Substitutions in a minibinder against the Gp37 protein

Target, Gp37 protein: MAATVEIIDALVARLQARLPGLQVEYFPERPAEYRLNHPAGALLVSYLSSQFAAPVDAGIVAQPRTLKLSVTVVLRQLNGRTGAVAVLDDVRRALVGYRLPDCRKLQAAGERFLGQNSNLWQYATDFTALAMQVEEDEVDADPRLSQVNHEEHP

Starting binder: HPPPLSPAAKAGLVRELYAEVERLIRRVRRENPGSPDLEEQIKELLFFAYEVELALEANDLAEIERMITEEDYTPDLRRAAAALRRLYEKYAAQ

Predicted starting complex, target first:
């Protein structure tokens, strides 16, 4: 199963490939200190949440998982072909229908204006992906569980 | 347009489909111990059943037909699709 970090890394990579004219990165750990260093703008990727449905009745613990992911668009211009509104369309075209690791196709979930700060126009556009949270097979998933004296601890 | 399955028929179909998927998971584990693809194979079977459940809830008969007739399946997914066809016919006859 792909880790949540691997799913986010793939989302960043997809946006970098499809919108190479923008800076694409993880949402900053200190948002108040964020400064746009790129001449055109940035896309800032966030993992927002997961919702886990009740386990399915398949003889193992398996739960449908809906991940919610967000892309914050940060641009100096609101309007025009290179403005924030146009970039939102480009982000949706890049992501809707795309498959992240161990996920079904992304769907658009919502889009909202966040405001203007320091002459930067900001929008968030949210997406969901369906995944499956499955119990780990203790014997098959970790060879150490079949060995008493495993030497992986340096 | 055929009528949607009743809620009871949907529940019965879903229960039996997950029972078939459970048998397929056991088969895949038995036949492919230690395979690097095992986790993905299991997840694809689970996704299949869950997507059927969602399609039935939405009364999306076109999606059910698409899932039954899809040609680009692994052998295990083809077995799951065959089970879906049999179960759909069984519960649609009620």
């Amino acid at each position: 199963m792909a880790a949540t970090v691997e799913i986010i890394d793939a989302l960043v990579a997809r946006l970098q490939a499809r919108l190479p004219g923008l800076q694409v990165e993880y949402f900053p750990e200190r948002p108040a200190e964020y400064r746009l260093n790129h001449p055109a703008g940035a896309l800032l990727v966030s993992y927002l949440s997961s919702q886990f449905a009740a386990p399915v009745d398949a003889g193992i613990v398996a739960q449908p998982r809906t991940l919610k992911l967000s892309v914050t668009v940060v641009l100096r211009q609101l309007n025009g072909r290179t403005g924030a509104v146009a970039v939102l369309d480009d982000v949706r075209r890049a992501l809707v229908g795309y498959r992240l690791p161990d996920c079904r196709k992304l769907q658009a979930a919502g889009e909202r204006f966040l405001g203007q700060n320091s002459n930067l126009w900001q929008y968030a556009t949210d997406f969901t992906a369906l995944a499956m949270q499955v119990e780990e097979d203790e014997v098959d998933a970790d060879p150490r569980l079949s060995q008493v004296n495993h030497e992986e601890h340096p | 347009h055929p009528p949607p399955l009743s809620p009871a028929a949907k529940a019965g179909l879903v229960r039996e489909l997950y029972a078939e998927v459970e048998r397929l998971i056991r088969r895949v584990r038995r036949e492919n111990p230690g395979s690097p693809d095992l986790e993905e194979q299991i997840k694809e079977l689970l996704f299949f059943a869950y997507e059927v459940e969602l399609a039935l809830e939405a009364n999306d008969l076109a999606e059910i037909e698409r899932m039954i007739t899809e040609e680009d399946y692994t052998p295990d997914l083809r077995r799951a699709a065959a089970a879906l066809r049999r179960l759909y016919e069984k519960y649609a006859a009620q």

All structures and binding outcomes described here were predicted by computation, and none was measured in an experiment.

1. The starting binder served as the first reference. Y18R replaced its Tyr18, which lay in helix 1 against the target's loop residues Val56 and Asp57. The candidate ranked lower. Arg18 hydrogen-bonded to the backbone of target Pro55, and the binder shifted, losing contacts with target Gly59, Val134 and Asp137. The aromatic ring probably helped keep the binder seated.

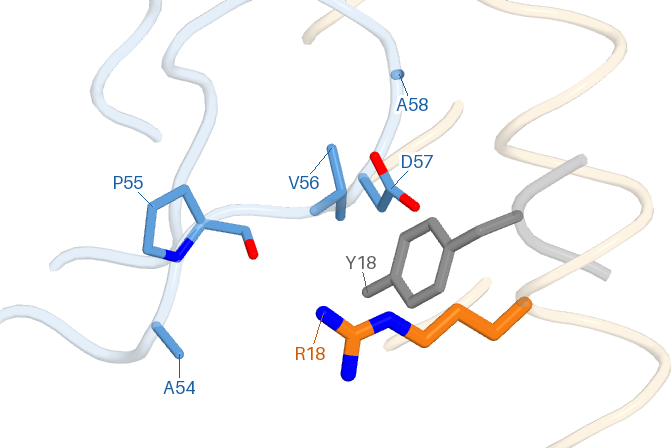
Y18R is shown near target residues Ala54 to Ala58, with the old side chain gray, the new one orange and the target's residues blue. Throughout, dashed lines are the polar contacts of just the one model drawn; the text goes by what most predictions agree on, which may be fewer bonds.

2. E22L put leucine in place of Glu22, a helix 1 residue that rested on Ala58 and Gly59 of the same target loop. The predicted effect was strongly negative. No reliable binding arrangement emerged, which suggested that a hydrophobic side chain suited the loop's polar backbone less well than a charged one.

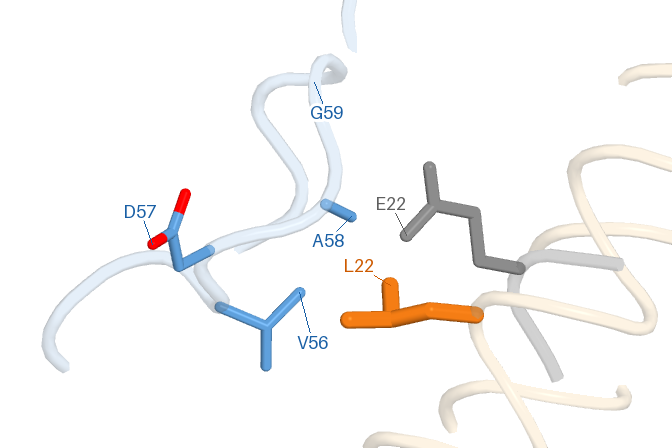
E22L is shown with target Val56, Asp57, Ala58 and Gly59.

3. In helix 2, E51Q neutralized the binder's Glu51, which formed a salt bridge with target Arg104. This candidate underperformed the reference in silico. Gln51 only grazed the arginine. Since glutamine is close to glutamate in size, the missing negative charge was the likely cause.

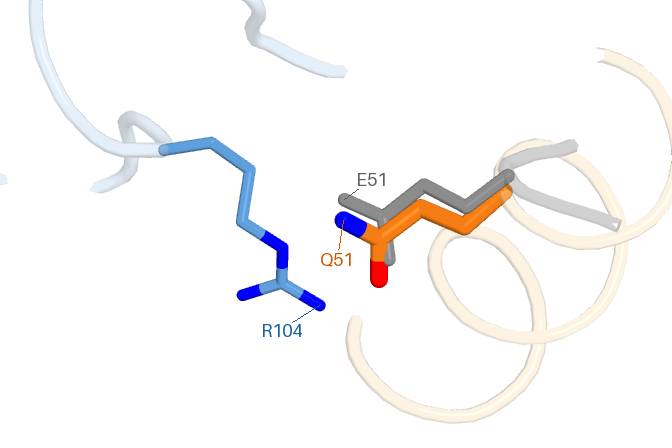
E51Q is shown beside target Arg104.

4. Y50R changed Tyr50 of helix 2, whose ring lay on Pro64 and Leu130 in the target's strands. The candidate was predicted to bind much worse, and it could not be placed on the target with confidence. A flexible, charged side chain was presumably a poor cover for this nonpolar patch.

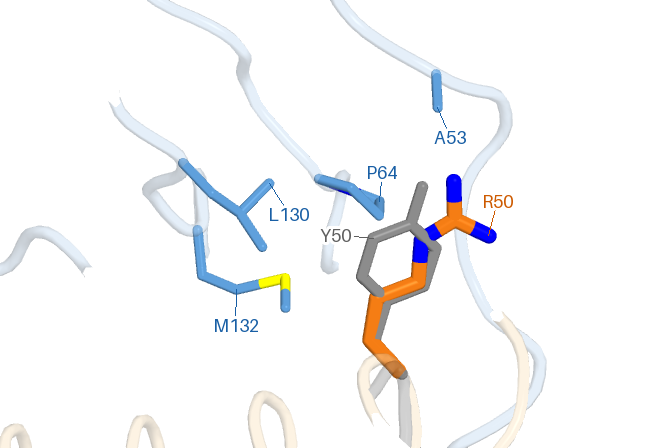
Y50R is laid onto the reference's pose, with target Ala53, Pro64, Leu130 and Met132.

5. L46Y enlarged Leu46 of helix 2, which nestled against the target's strand residues Ala62, Met132 and Val134. The calculation strongly disfavored the substitution and gave no dependable model of the complex. Tyrosine may have been too bulky for the hydrophobic space that leucine occupied.

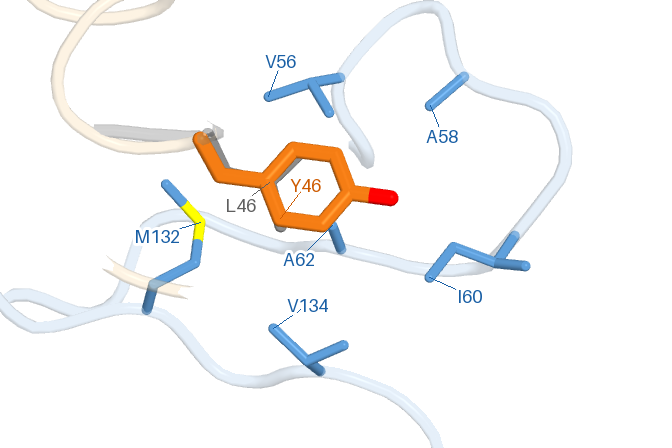
L46Y is shown among target residues including Ala62, Met132 and Val134.

6. E22M exchanged the binder's Glu22, in contact with target Ala58 and Gly59, for methionine. It ranked far lower than the reference, and its placement was uncertain. Methionine is long and flexible but uncharged, so reach and flexibility alone were apparently not enough here.

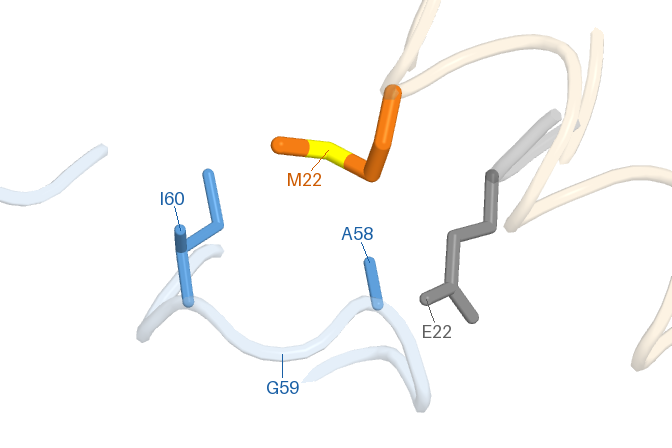
E22M is shown with target Ala58, Gly59 and Ile60.

7. I25T altered Ile25 of helix 1, which just brushed target Ile60. The predicted effect was negative. Thr25 made only a faint contact with target Ala58, so the interface offered little explanation. Threonine is more polar and less suited to helices, and it may have weakened the binder's own fold.

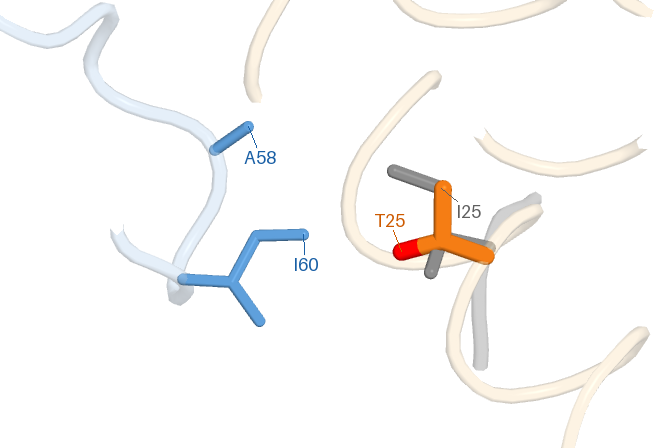
I25T is shown near target Ala58 and Ile60.

8. This candidate combined I25V in helix 1 with L38F in helix 2. The original residues had marginal contacts with target Ile60 and Asp140, respectively. The pair underperformed in silico and yielded no trustworthy binding geometry. The contacts did not explain this, and neither substitution could be blamed separately.

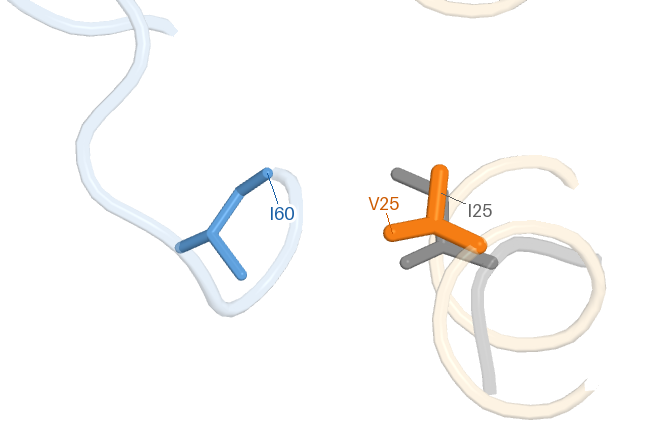
I25V is shown beside target Ile60.

9. E22Y introduced an aromatic ring where the binder's Glu22 met target Ala58 and Gly59. Binding was predicted to be far worse, again without a well-defined complex. Together with leucine and methionine, tyrosine suggested that uncharged, largely hydrophobic side chains fitted poorly here across a range of shapes.

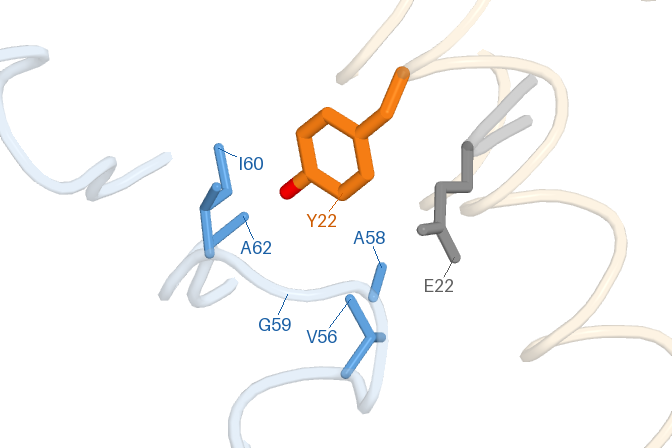
E22Y is shown with target Val56, Ala58, Gly59, Ile60 and Ala62.

10. E22R reversed the charge of the same glutamate next to target Ala58 and Gly59. The candidate outperformed the starting binder in silico and became the reference. Arg22 kept those contacts and also lay against target Asp57, forming a salt bridge with its side chain and a hydrogen bond to its backbone. A positive charge probably complemented this acidic loop better than a negative one.

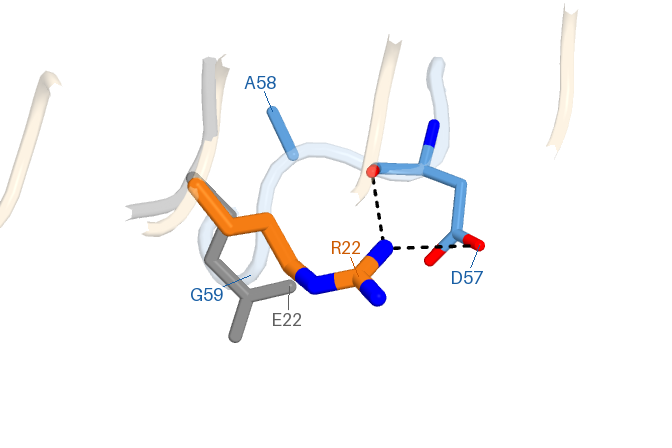
E22R is shown with target Asp57, Ala58 and Gly59.

11. R29V shortened Arg29 of helix 1, which had paired with target Asp137 in the starting binder but only skimmed target Ile60 in the current reference. The candidate ranked much lower and had no reliable position on the target. So faint a contact could not account for this. Lost attraction to nearby acidic target residues, or valine's poor fit in helices, may have mattered.

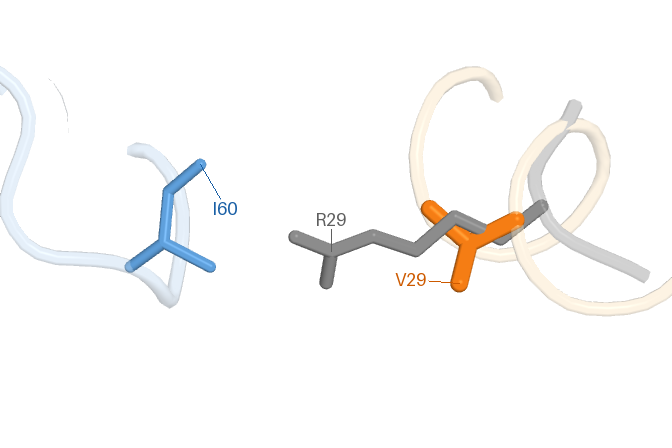
R29V is laid onto the reference's pose, beside target Ile60.

12. K43L replaced Lys43 of helix 2, which formed a salt bridge with target Asp102 and touched target Val134. The calculation favored this candidate, and it became the reference, carrying E22R as well. Leu43 settled against target Met1, Asp102 and Met132, while the binder's Glu39 lost its packing against Met1. Hydrophobic contact with the methionines plausibly outweighed the lost ion pair.

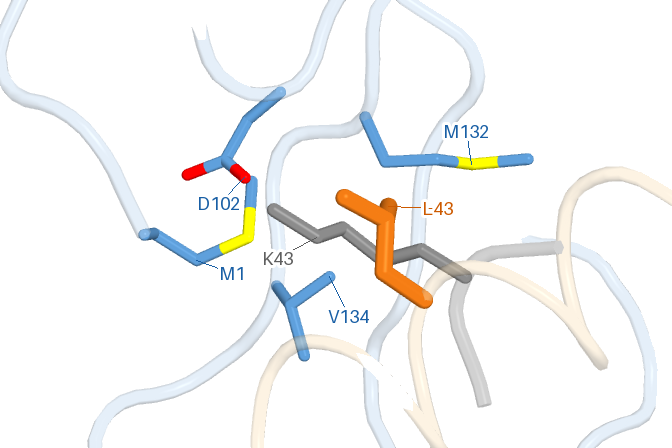
K43L is shown with target Met1, Asp102, Met132 and Val134.

13. R22V and L46A shortened two binder side chains. Arg22 engaged target Asp57, Ala58 and Gly59, and Leu46 sat on target Ala62 and Met132. Their joint predicted effect was strongly negative. Val22 touched target Ala58 and Ile60, and Ala46 retained only Met132. The binder shifted, gaining contacts with target Val134, Glu135 and Asp137 while its Tyr18 left Asp57. Lost polar bonds and reduced hydrophobic packing could both have contributed.

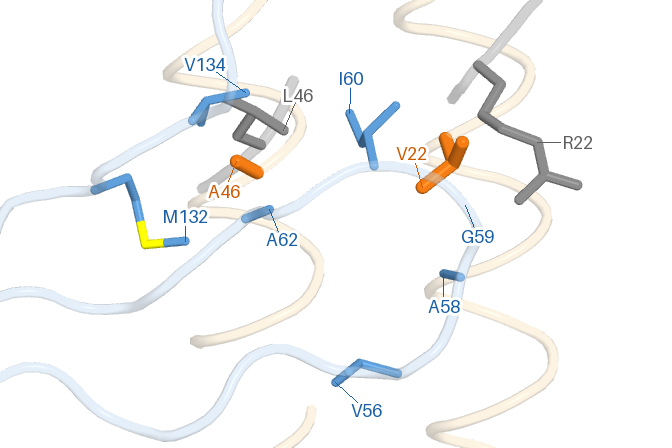
R22V and L46A are shown with target residues including Ala58, Ile60, Ala62 and Met132.

14. Y18N came together with E39D. The binder's Tyr18 leaned on target Val56 and Asp57, and Glu39 in helix 2 hydrogen-bonded to the backbone of target Met1. The candidate was predicted to bind worse. Asn18 kept only Asp57, and Asp39 scarcely reached Met1. Elsewhere, a salt bridge formed between binder Arg29 and target Asp137, while one between binder Glu44 and target Arg99 disappeared. Shorter reach at either substituted position may have been responsible.

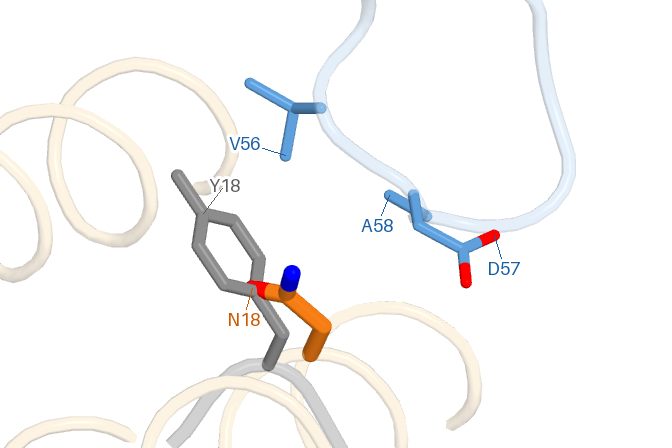
Y18N is shown with target Val56, Asp57 and Ala58.

15. L38M and E40R changed Leu38 and Glu40 in helix 2, neither of which had a lasting contact with the target. The candidate ranked higher and became the reference. Met38 rested against target Asp137, whereas Arg40 found no consistent partner. The binder's Arg29 gained a salt bridge with target Glu135, and its Leu46 regained target Val134. Better packing or added positive charge near this acidic stretch might have helped, but neither substitution was tested alone.

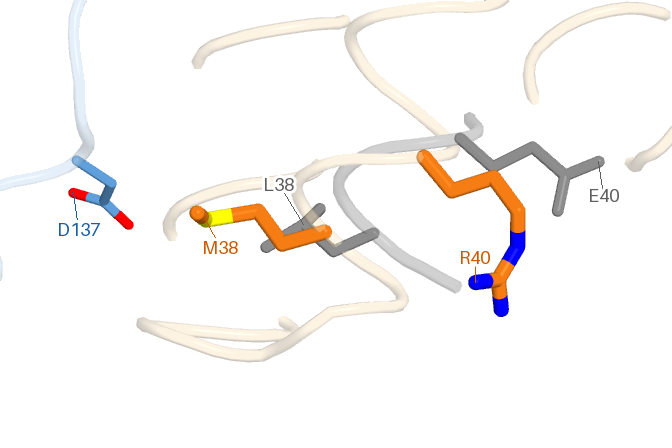
L38M and E40R are shown with target Asp137.

The best design overall carried E22R, L38M, E40R and K43L. It ranked far higher than the starting binder, and its interface was predicted with confidence.

Final binder: HPPPLSPAAKAGLVRELYAEVRRLIRRVRRENPGSPDMERQILELLFFAYEVELALEANDLAEIERMITEEDYTPDLRRAAAALRRLYEKYAAQ

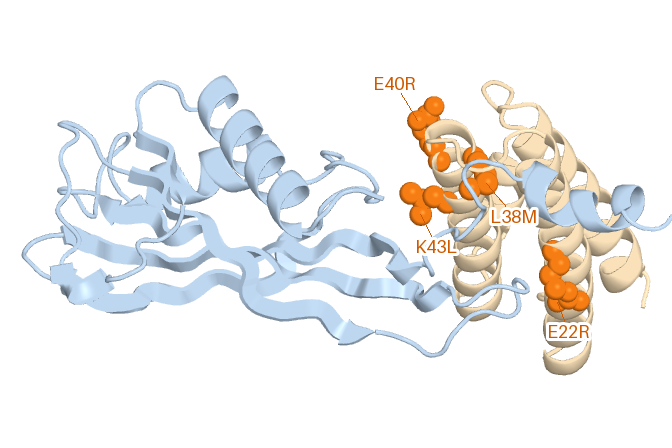
The final complex is shown with the target pale blue, the binder pale orange and the side chains that differ from the start as orange spheres.

Against Gp37, the predictions favored a hydrophobic face on helix 2 covering the target's strands. Leucine suited binder position 43, beside target Met1 and Met132, and position 46, over target Ala62, Met132 and Val134. The binder's aromatic Tyr50 covered target Pro64, Leu130 and Met132. Its Phe47 lay across target Asp102 to Arg104 and Leu130 to Met132, although it was never substituted.

Around this center, the predictions favored long side chains with complementary charges: binder Arg22 for target Asp57, Glu51 for target Arg104, and Arg29 near target Glu135. The binder's untested Glu44 also paired with Arg104. Tyrosine was preferred at binder position 18, against the target's Val56 loop, while Met38 and Arg40 were supported only as a pair.

The changes to avoid, by these calculations, were largely hydrophobic residues at binder position 22, arginine in place of Tyr18 or Tyr50, tyrosine at 46, valine at 29, threonine at 25 and loss of the negative charge at 51.